# Fitting a nanobody to an acyl carrier protein

A small protein surface that mixes greasy side chains with polar and charged ones poses a double problem. A binder must cover the hydrocarbon closely while supplying partners for the polar groups that it takes away from water. Here that surface belongs to an acyl carrier protein from Flavobacteriaceae, and the binder is a nanobody (VHH). Every structure and binding effect described is a computer prediction.

Target sequence: MKKDFLKNFESILDEEPNFKLEMNSKFRDLDEWDSLTALSLIVMLDEKYNVKLSGDQIKVFETLEDIFNIL

Starting nanobody: QVQLQESGGGLVQPGGSLRLSCAASGSITNIQMMGWYRQPPGKQREWVATIISGGYIYYADSVKGRFAISRDNAKNTVYLQMNDLKPEDTAVYYCNALINGQDSWGQGTQVTVSS

Predicted starting complex, target first:
Amino acid sequence: MKKDFLKNFESILDEEPNFKLEMNSKFRDLDEWDSLTALSLIVMLDEKYNVKLSGDQIKVFETLEDIFNIL
Amino acid sequence: QVQLQESGGGLVQPGGSLRLSCAASGSITNIQMMGWYRQPPGKQREWVATIISGGYIYYADSVKGRFAISRDNAKNTVYLQMNDLKPEDTAVYYCNALINGQDSWGQGTQVTVSS
């Protein structure tokens, strides 16, 4: 469950993360994080979890666990 | 086919309090998020506070300690208790929710903090 989410999140990245991804990781601290990465996250959540998260709603979250808690 | 209705806005003096309500209605199976955004005059809409399934609560830094979000699950209603209001809290307050995996917005309620 949590390990599957971490793998799915890592799959949206084109590059290796600049730190080990854990549930308490702050996703905006990733070097690759930008508006395109945010869109890729939105697409992945829709495809894997059937959740259509908006850009305004992403602003709520700081860690990967925050996102996981709405899945 | 979910509707959000805000209420409780109004005019208040600095230091005062207001309580906003947002009731969700329609075909509701699962409420994942409910929360509040605000749009100050001439500015972009900004996030205020959110409560998610499981009861976790998140606040914007600008309102921590002054605002409290809560939920009544039986009524599908979220509340925002706003204390120690300041002129910069003046805005249209919008309810936003993720319900049945879809986001929805209310129409907004005006909060004005002025002497």

Numbering is sequential along each chain and follows no antibody scheme. The site runs from a target loop around V51 and K52, through helical D56, Q57 and V60, to D66, N69 and I70. In the starting model, the binder's CDR3 lies along the loop and Q57, CDR2 faces V60 through I70, and CDR1 reaches in between. The binder's framework meets target D56 and V60.

Each variant makes one substitution in the running best, initially the starting nanobody, and is compared with it.

## 1. Y58H

Binder Y58, in CDR2, rests against target V60 and D66 and hydrogen-bonds to D66. With histidine in its place, the predicted effect is negative, and the starting design stays.

H58 keeps the bond to D66 but no longer reaches V60. Although some contacts appear elsewhere, binder M33 and I52 both lose target I70. The smaller, more polar ring probably covers too little hydrophobic surface.

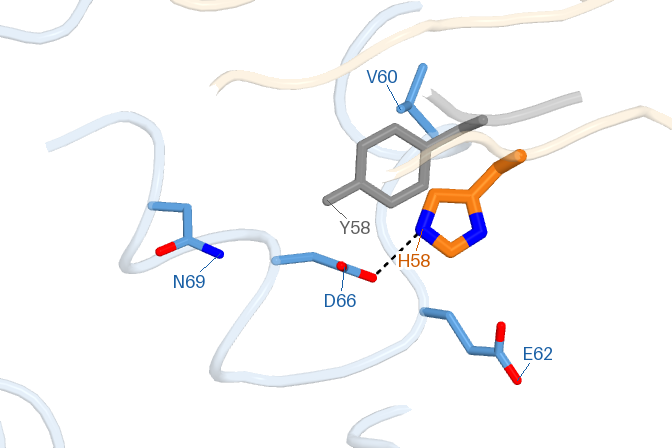
Y58H near target V60, E62, D66 and N69, with the old side chain in gray, the new one in orange and target residues in blue. These views use one predicted model apiece and draw its polar contacts as dashes; some don't hold up in repeat predictions, and the text doesn't count them.

## 2. L98V

Valine shortens binder L98, a CDR3 residue that lies against target V51. The predicted effect is strongly negative, so leucine stays.

V98 touches target L53 instead. Binder M33 loses target V60 and I70, and the backbone of binder A97 loses its hydrogen bond to target Q57. Leucine's reach may help position the whole loop.

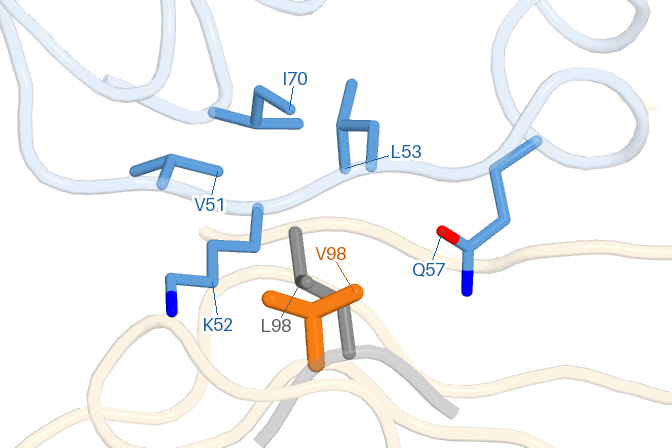
L98V with target V51, K52, L53, Q57 and I70.

## 3. Q32N

In CDR1, binder Q32 only grazes target V51 and I70. Shortening it to asparagine has a neutral predicted effect, and the running best is unchanged.

N32 hydrogen-bonds to the backbone of target I70. Such a bond may gain little because it merely replaces one with water.

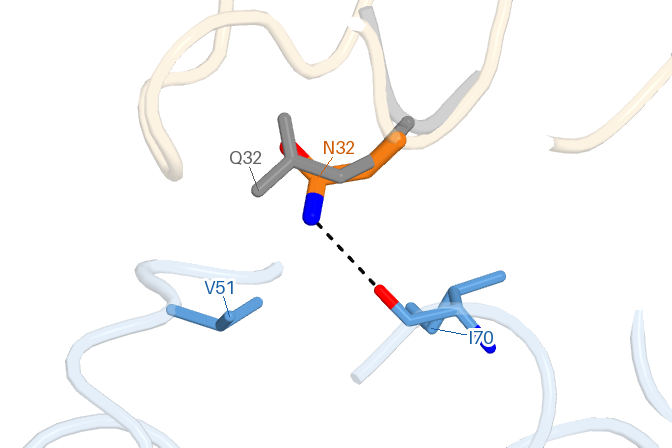
Q32N beside target V51 and I70.

## 4. G54T

Binder G54, in CDR2, has no lasting contact with the target. Threonine here gives a positive predicted effect, and this variant becomes the running best.

T54 leans on target N69, and binder Y58 gains contact with target F61. The added side chain may supply a little surface while steadying CDR2.

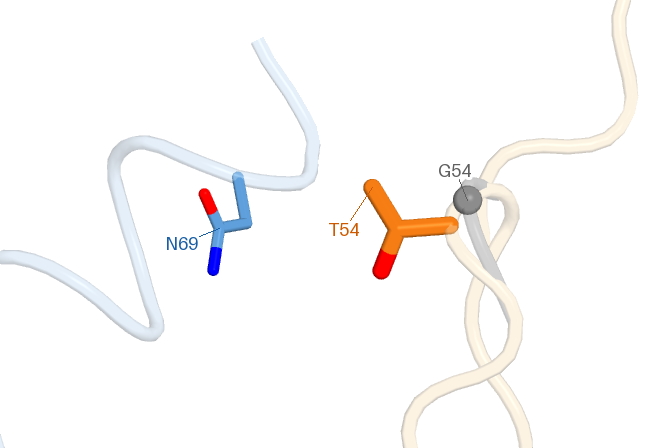
G54T next to target N69.

## 5. S53K

Next door, binder S53 only brushes target N69 and is replaced by lysine. The predicted effect is negligible, so serine remains.

K53 lies along target I70 and hydrogen-bonds to the backbone of target L71, while binder I52 picks up target F61. The cost of immobilizing a long, flexible side chain may cancel these gains.

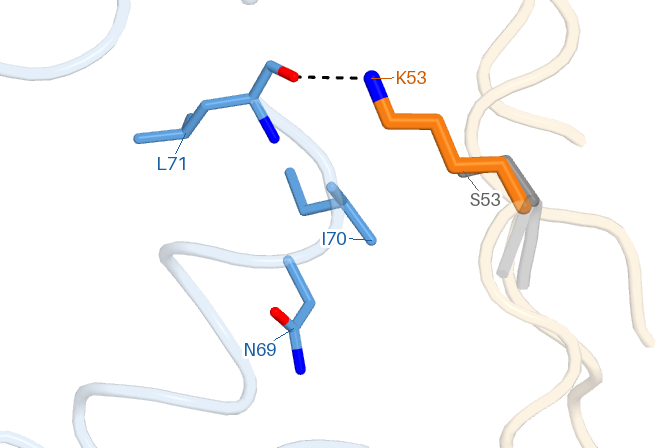
S53K with target N69, I70 and L71.

## 6. G101E

Binder G101, in CDR3, makes a backbone-to-backbone hydrogen bond with target K52. Glutamate has a negative predicted effect and is not kept.

The backbone bond survives, and E101 touches target N50 and V51. However, binder Q32 loses target I70 and binder Y58 loses target F61. Accommodating a side chain here may shift the binder's seating.

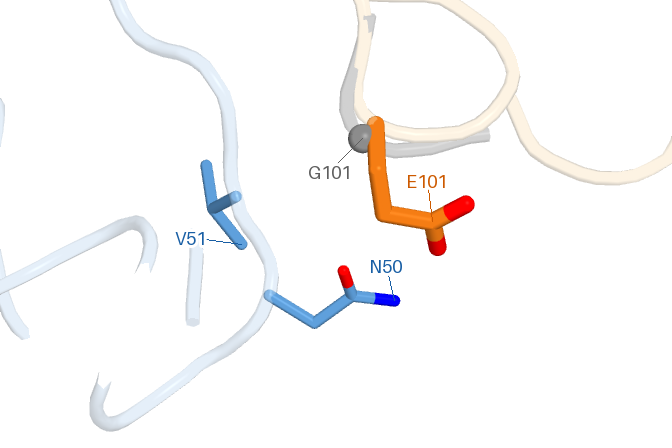
G101E near target N50 and V51.

## 7. L98V with T54 present

Binder L98 still contacts target V51, and valine is now tried in the design carrying G54T. Again the predicted effect is strongly negative, and the running best stands.

This time no reliable bound arrangement emerges, so new contacts cannot be assigned. Seeing the penalty in both backgrounds supports the inference that valine fits this position poorly.

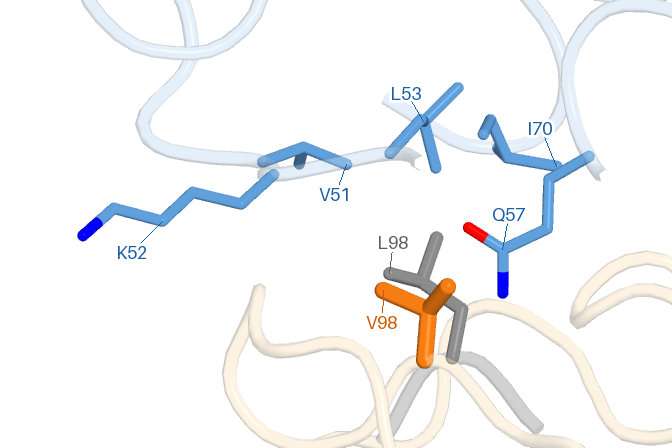
L98V in the T54 background, with target V51, K52, L53, Q57 and I70.

## 8. I52G

Glycine removes the side chain of binder I52, which sits against target I70. A large negative effect is predicted, and isoleucine is retained.

The complex cannot be modelled with confidence. Plausibly, the substitution leaves a gap over hydrophobic surface and loosens CDR2.

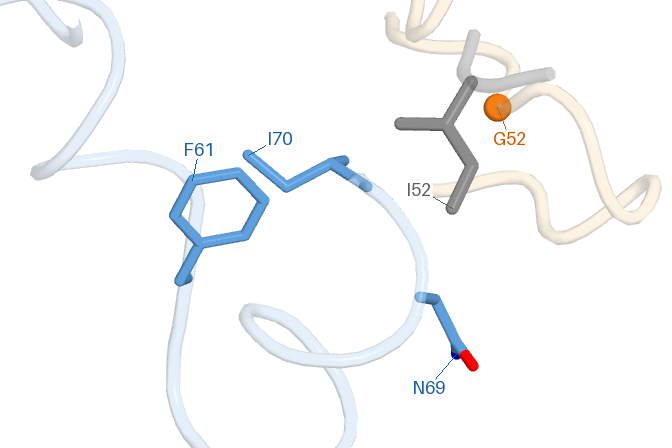
I52G with target F61, N69 and I70.

## 9. L98Y

Binder L98, the partner of target V51, now becomes the larger, aromatic tyrosine. The predicted effect is severely negative, leaving the running best in place.

No trustworthy placement is found. Since both valine and tyrosine fare badly, the position seems to need leucine's particular size and shape.

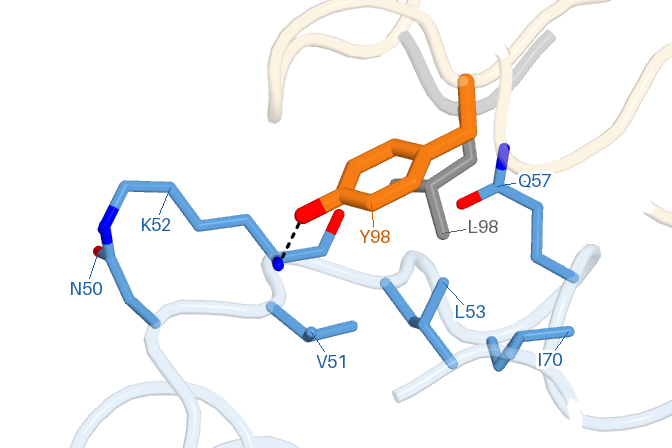
L98Y among target N50, V51, K52, L53, Q57 and I70.

## 10. G101P

Proline replaces binder G101, whose backbone pairs with that of target K52. This has a strongly negative predicted effect, and glycine stays.

P101 touches K52, but the hydrogen bond is gone. CDR2 gains contacts with target N69, while CDR1 loses target V60 and I70. Proline lacks a backbone NH and restricts the chain, and either feature could disrupt the pairing.

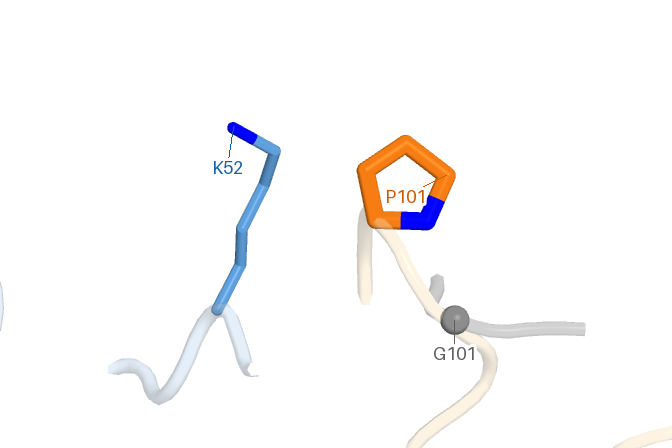
G101P at target K52, with the old binder laid onto the new pose.

## 11. Y58M

In the running best, binder Y58 covers target V60, F61 and D66 and hydrogen-bonds to D66. For methionine, the predicted effect is large and negative, so tyrosine is kept.

The model settles on no dependable pose. Methionine is hydrophobic, but it offers neither a flat ring nor a donor for D66, which may explain the penalty.

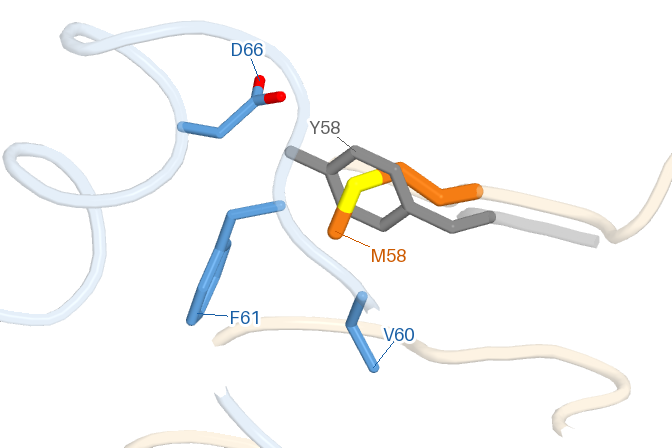
Y58M with target V60, F61 and D66.

## 12. Y58L

Leucine is tried at the same binder position, removing tyrosine's ring from target V60 and F61 and its hydroxyl from target D66. The predicted effect is strongly negative, and the running best holds.

The bound arrangement is again uncertain. Histidine, which keeps a ring and the hydrogen bond, suffers less than methionine or leucine, suggesting that one or both features matter.

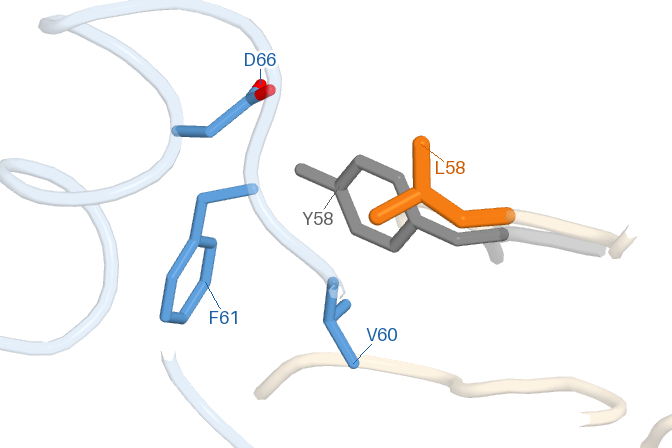
Y58L facing target V60, F61 and D66.

## 13. I52T

Binder I52, in contact with target I70, becomes threonine, which is also β-branched but smaller and polar. The prediction is a large negative effect, so isoleucine remains.

T52 still touches I70, yet binder M33 loses target V60 and I70, and binder Y58 loses target F61. Together with the glycine variant, this suggests that isoleucine's hydrophobic bulk supports the packing around it.

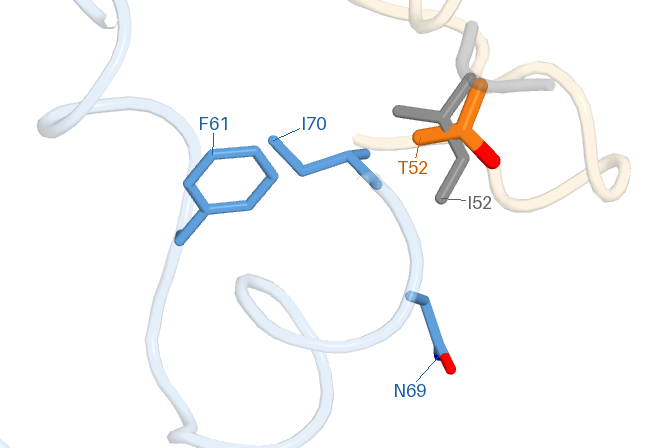
I52T with target F61, N69 and I70.

## 14. N96V

Binder N96, at the base of CDR3, hydrogen-bonds to target Q57. Substituting valine produces a strongly negative predicted effect and is not carried forward.

No convincing complex is obtained. Valine's side chain cannot hydrogen-bond, so it would probably leave the amide of Q57 covered but short of a partner.

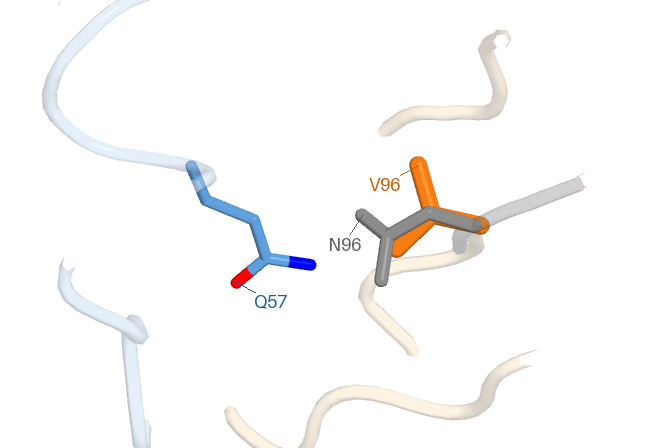
N96V near target Q57, with the variant laid onto the earlier design's pose.

## 15. D103E

In CDR3, binder D103 touches target S54 and Q57 and, in the running best, hydrogen-bonds to Q57. Lengthening it to glutamate has a positive predicted effect. The running best now carries G54T and D103E.

E103 hydrogen-bonds to S54 instead and still rests against Q57, while binder Q102 loses target K52. The carboxylate also lies near the like charge of target D56. Better hydrogen-bond geometry may outweigh that repulsion, though the contacts alone do not settle this.

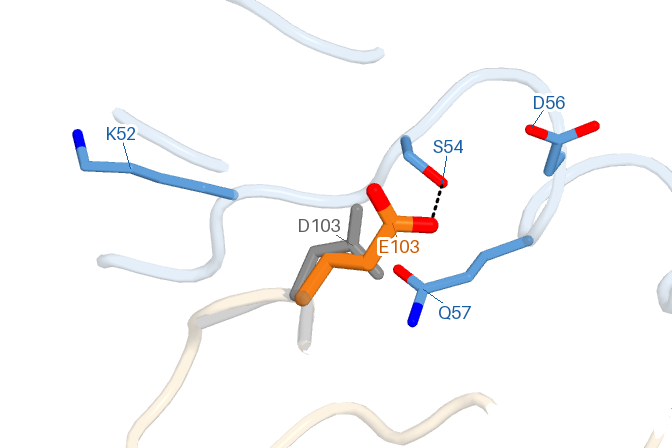
D103E with target K52, S54, D56 and Q57.

## 16. G101L

Leucine adds an uncharged side chain to binder G101, the backbone partner of target K52. The predicted effect is heavily negative, and glycine is retained.

The backbone bond persists, but binder M33, Y58 and L98 lose target V60, F61 and V51, respectively. Glutamate, proline and leucine all disturb distant contacts, so glycine's small size or backbone freedom is probably what suits this loop.

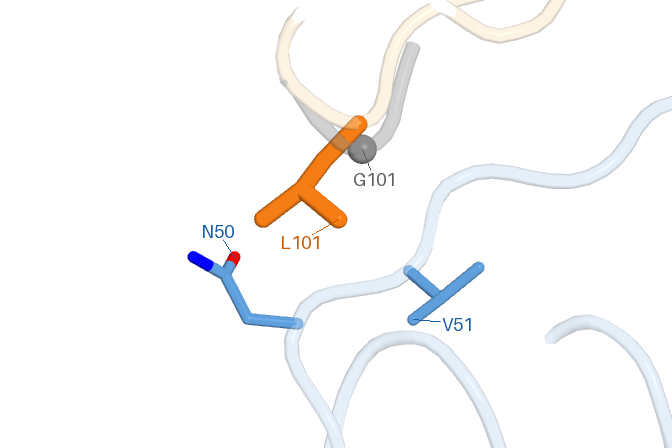
G101L near target N50 and V51.

## 17. T50V

Binder T50, in CDR2, sits against target V60. Valine exchanges its hydroxyl for a methyl group. The predicted effect is positive, and T50V joins the running best.

V50 keeps the contact with V60, although binder M33 gives its own up. Binder W47 now touches target K59 and hydrogen-bonds to its backbone. A nonpolar group of similar shape likely makes a better neighbour for the target's valine.

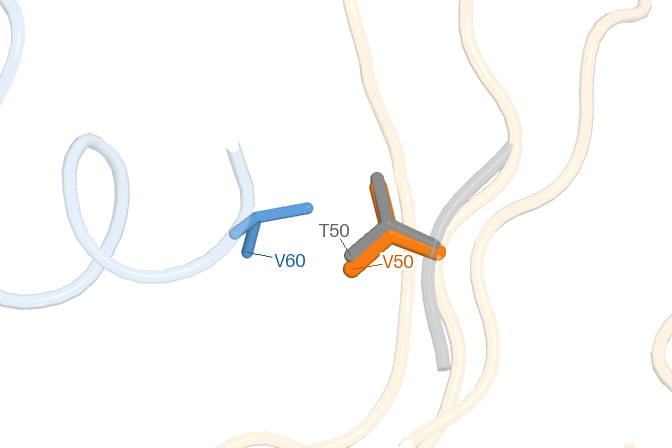
T50V against target V60.

## 18. N96L

Binder N96, still hydrogen-bonded to target Q57, is changed to leucine, which has a similar outline but no amide. A strongly negative effect is predicted, and asparagine stays.

The pose cannot be assigned reliably. As with valine, the likely cause is the loss of a polar partner for Q57.

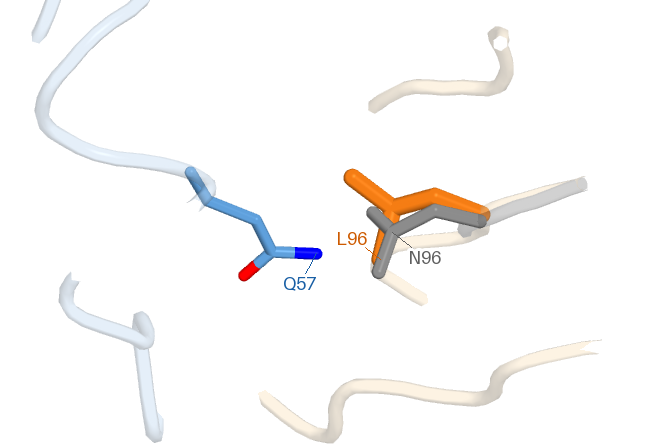
N96L near target Q57, with the variant laid onto the earlier design's pose.

## What this target wants

The best design overall carries T50V, G54T and D103E. It is predicted to be far better than the start, and its interface is modelled with confidence.

Final nanobody: QVQLQESGGGLVQPGGSLRLSCAASGSITNIQMMGWYRQPPGKQREWVAVIISTGYIYYADSVKGRFAISRDNAKNTVYLQMNDLKPEDTAVYYCNALINGQESWGQGTQVTVSS

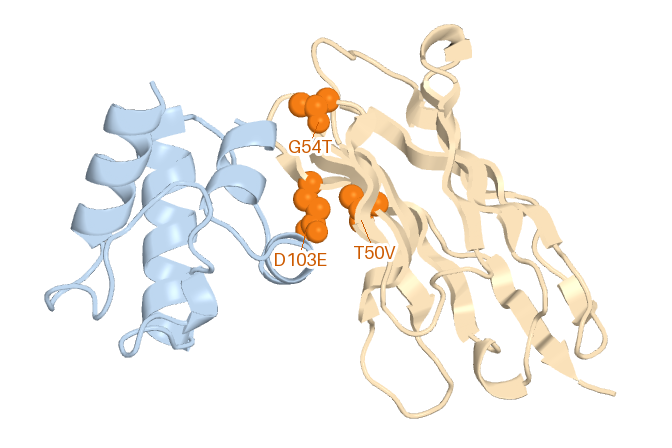
The whole final complex, with the target in pale blue, the binder in pale orange and side chains that differ from the start as orange spheres.

Over the hydrophobic patch of target V60, F61 and I70, the predictions favor valine at binder position 50, isoleucine at 52 and tyrosine at 58, whose hydroxyl also serves target D66. Threonine is preferred to glycine at binder 54, although its contact with target N69 is not evident in the final model.

In CDR3, they favor asparagine at 96 to bond with target Q57, leucine at 98 to fit target V51, glycine at 101 to pair with the backbone of target K52, and glutamate at 103 to reach target S54. Binder Y37, R45 and W105 surround target D56, with R45 forming a salt bridge, while binder M33 and W47 add packing. These framework and CDR1 residues are not varied, so their importance is inferred from contacts alone.

The predictions argue against shrinking binder I52, resizing L98, replacing the ring of Y58 with an aliphatic chain, making N96 nonpolar or adding a side chain at G101. Extra hydrogen bonds from binder 32 and 53 bring no predicted gain. Overall, the models favor small refinements that keep hydrocarbon against hydrocarbon and leave the target's polar groups with partners.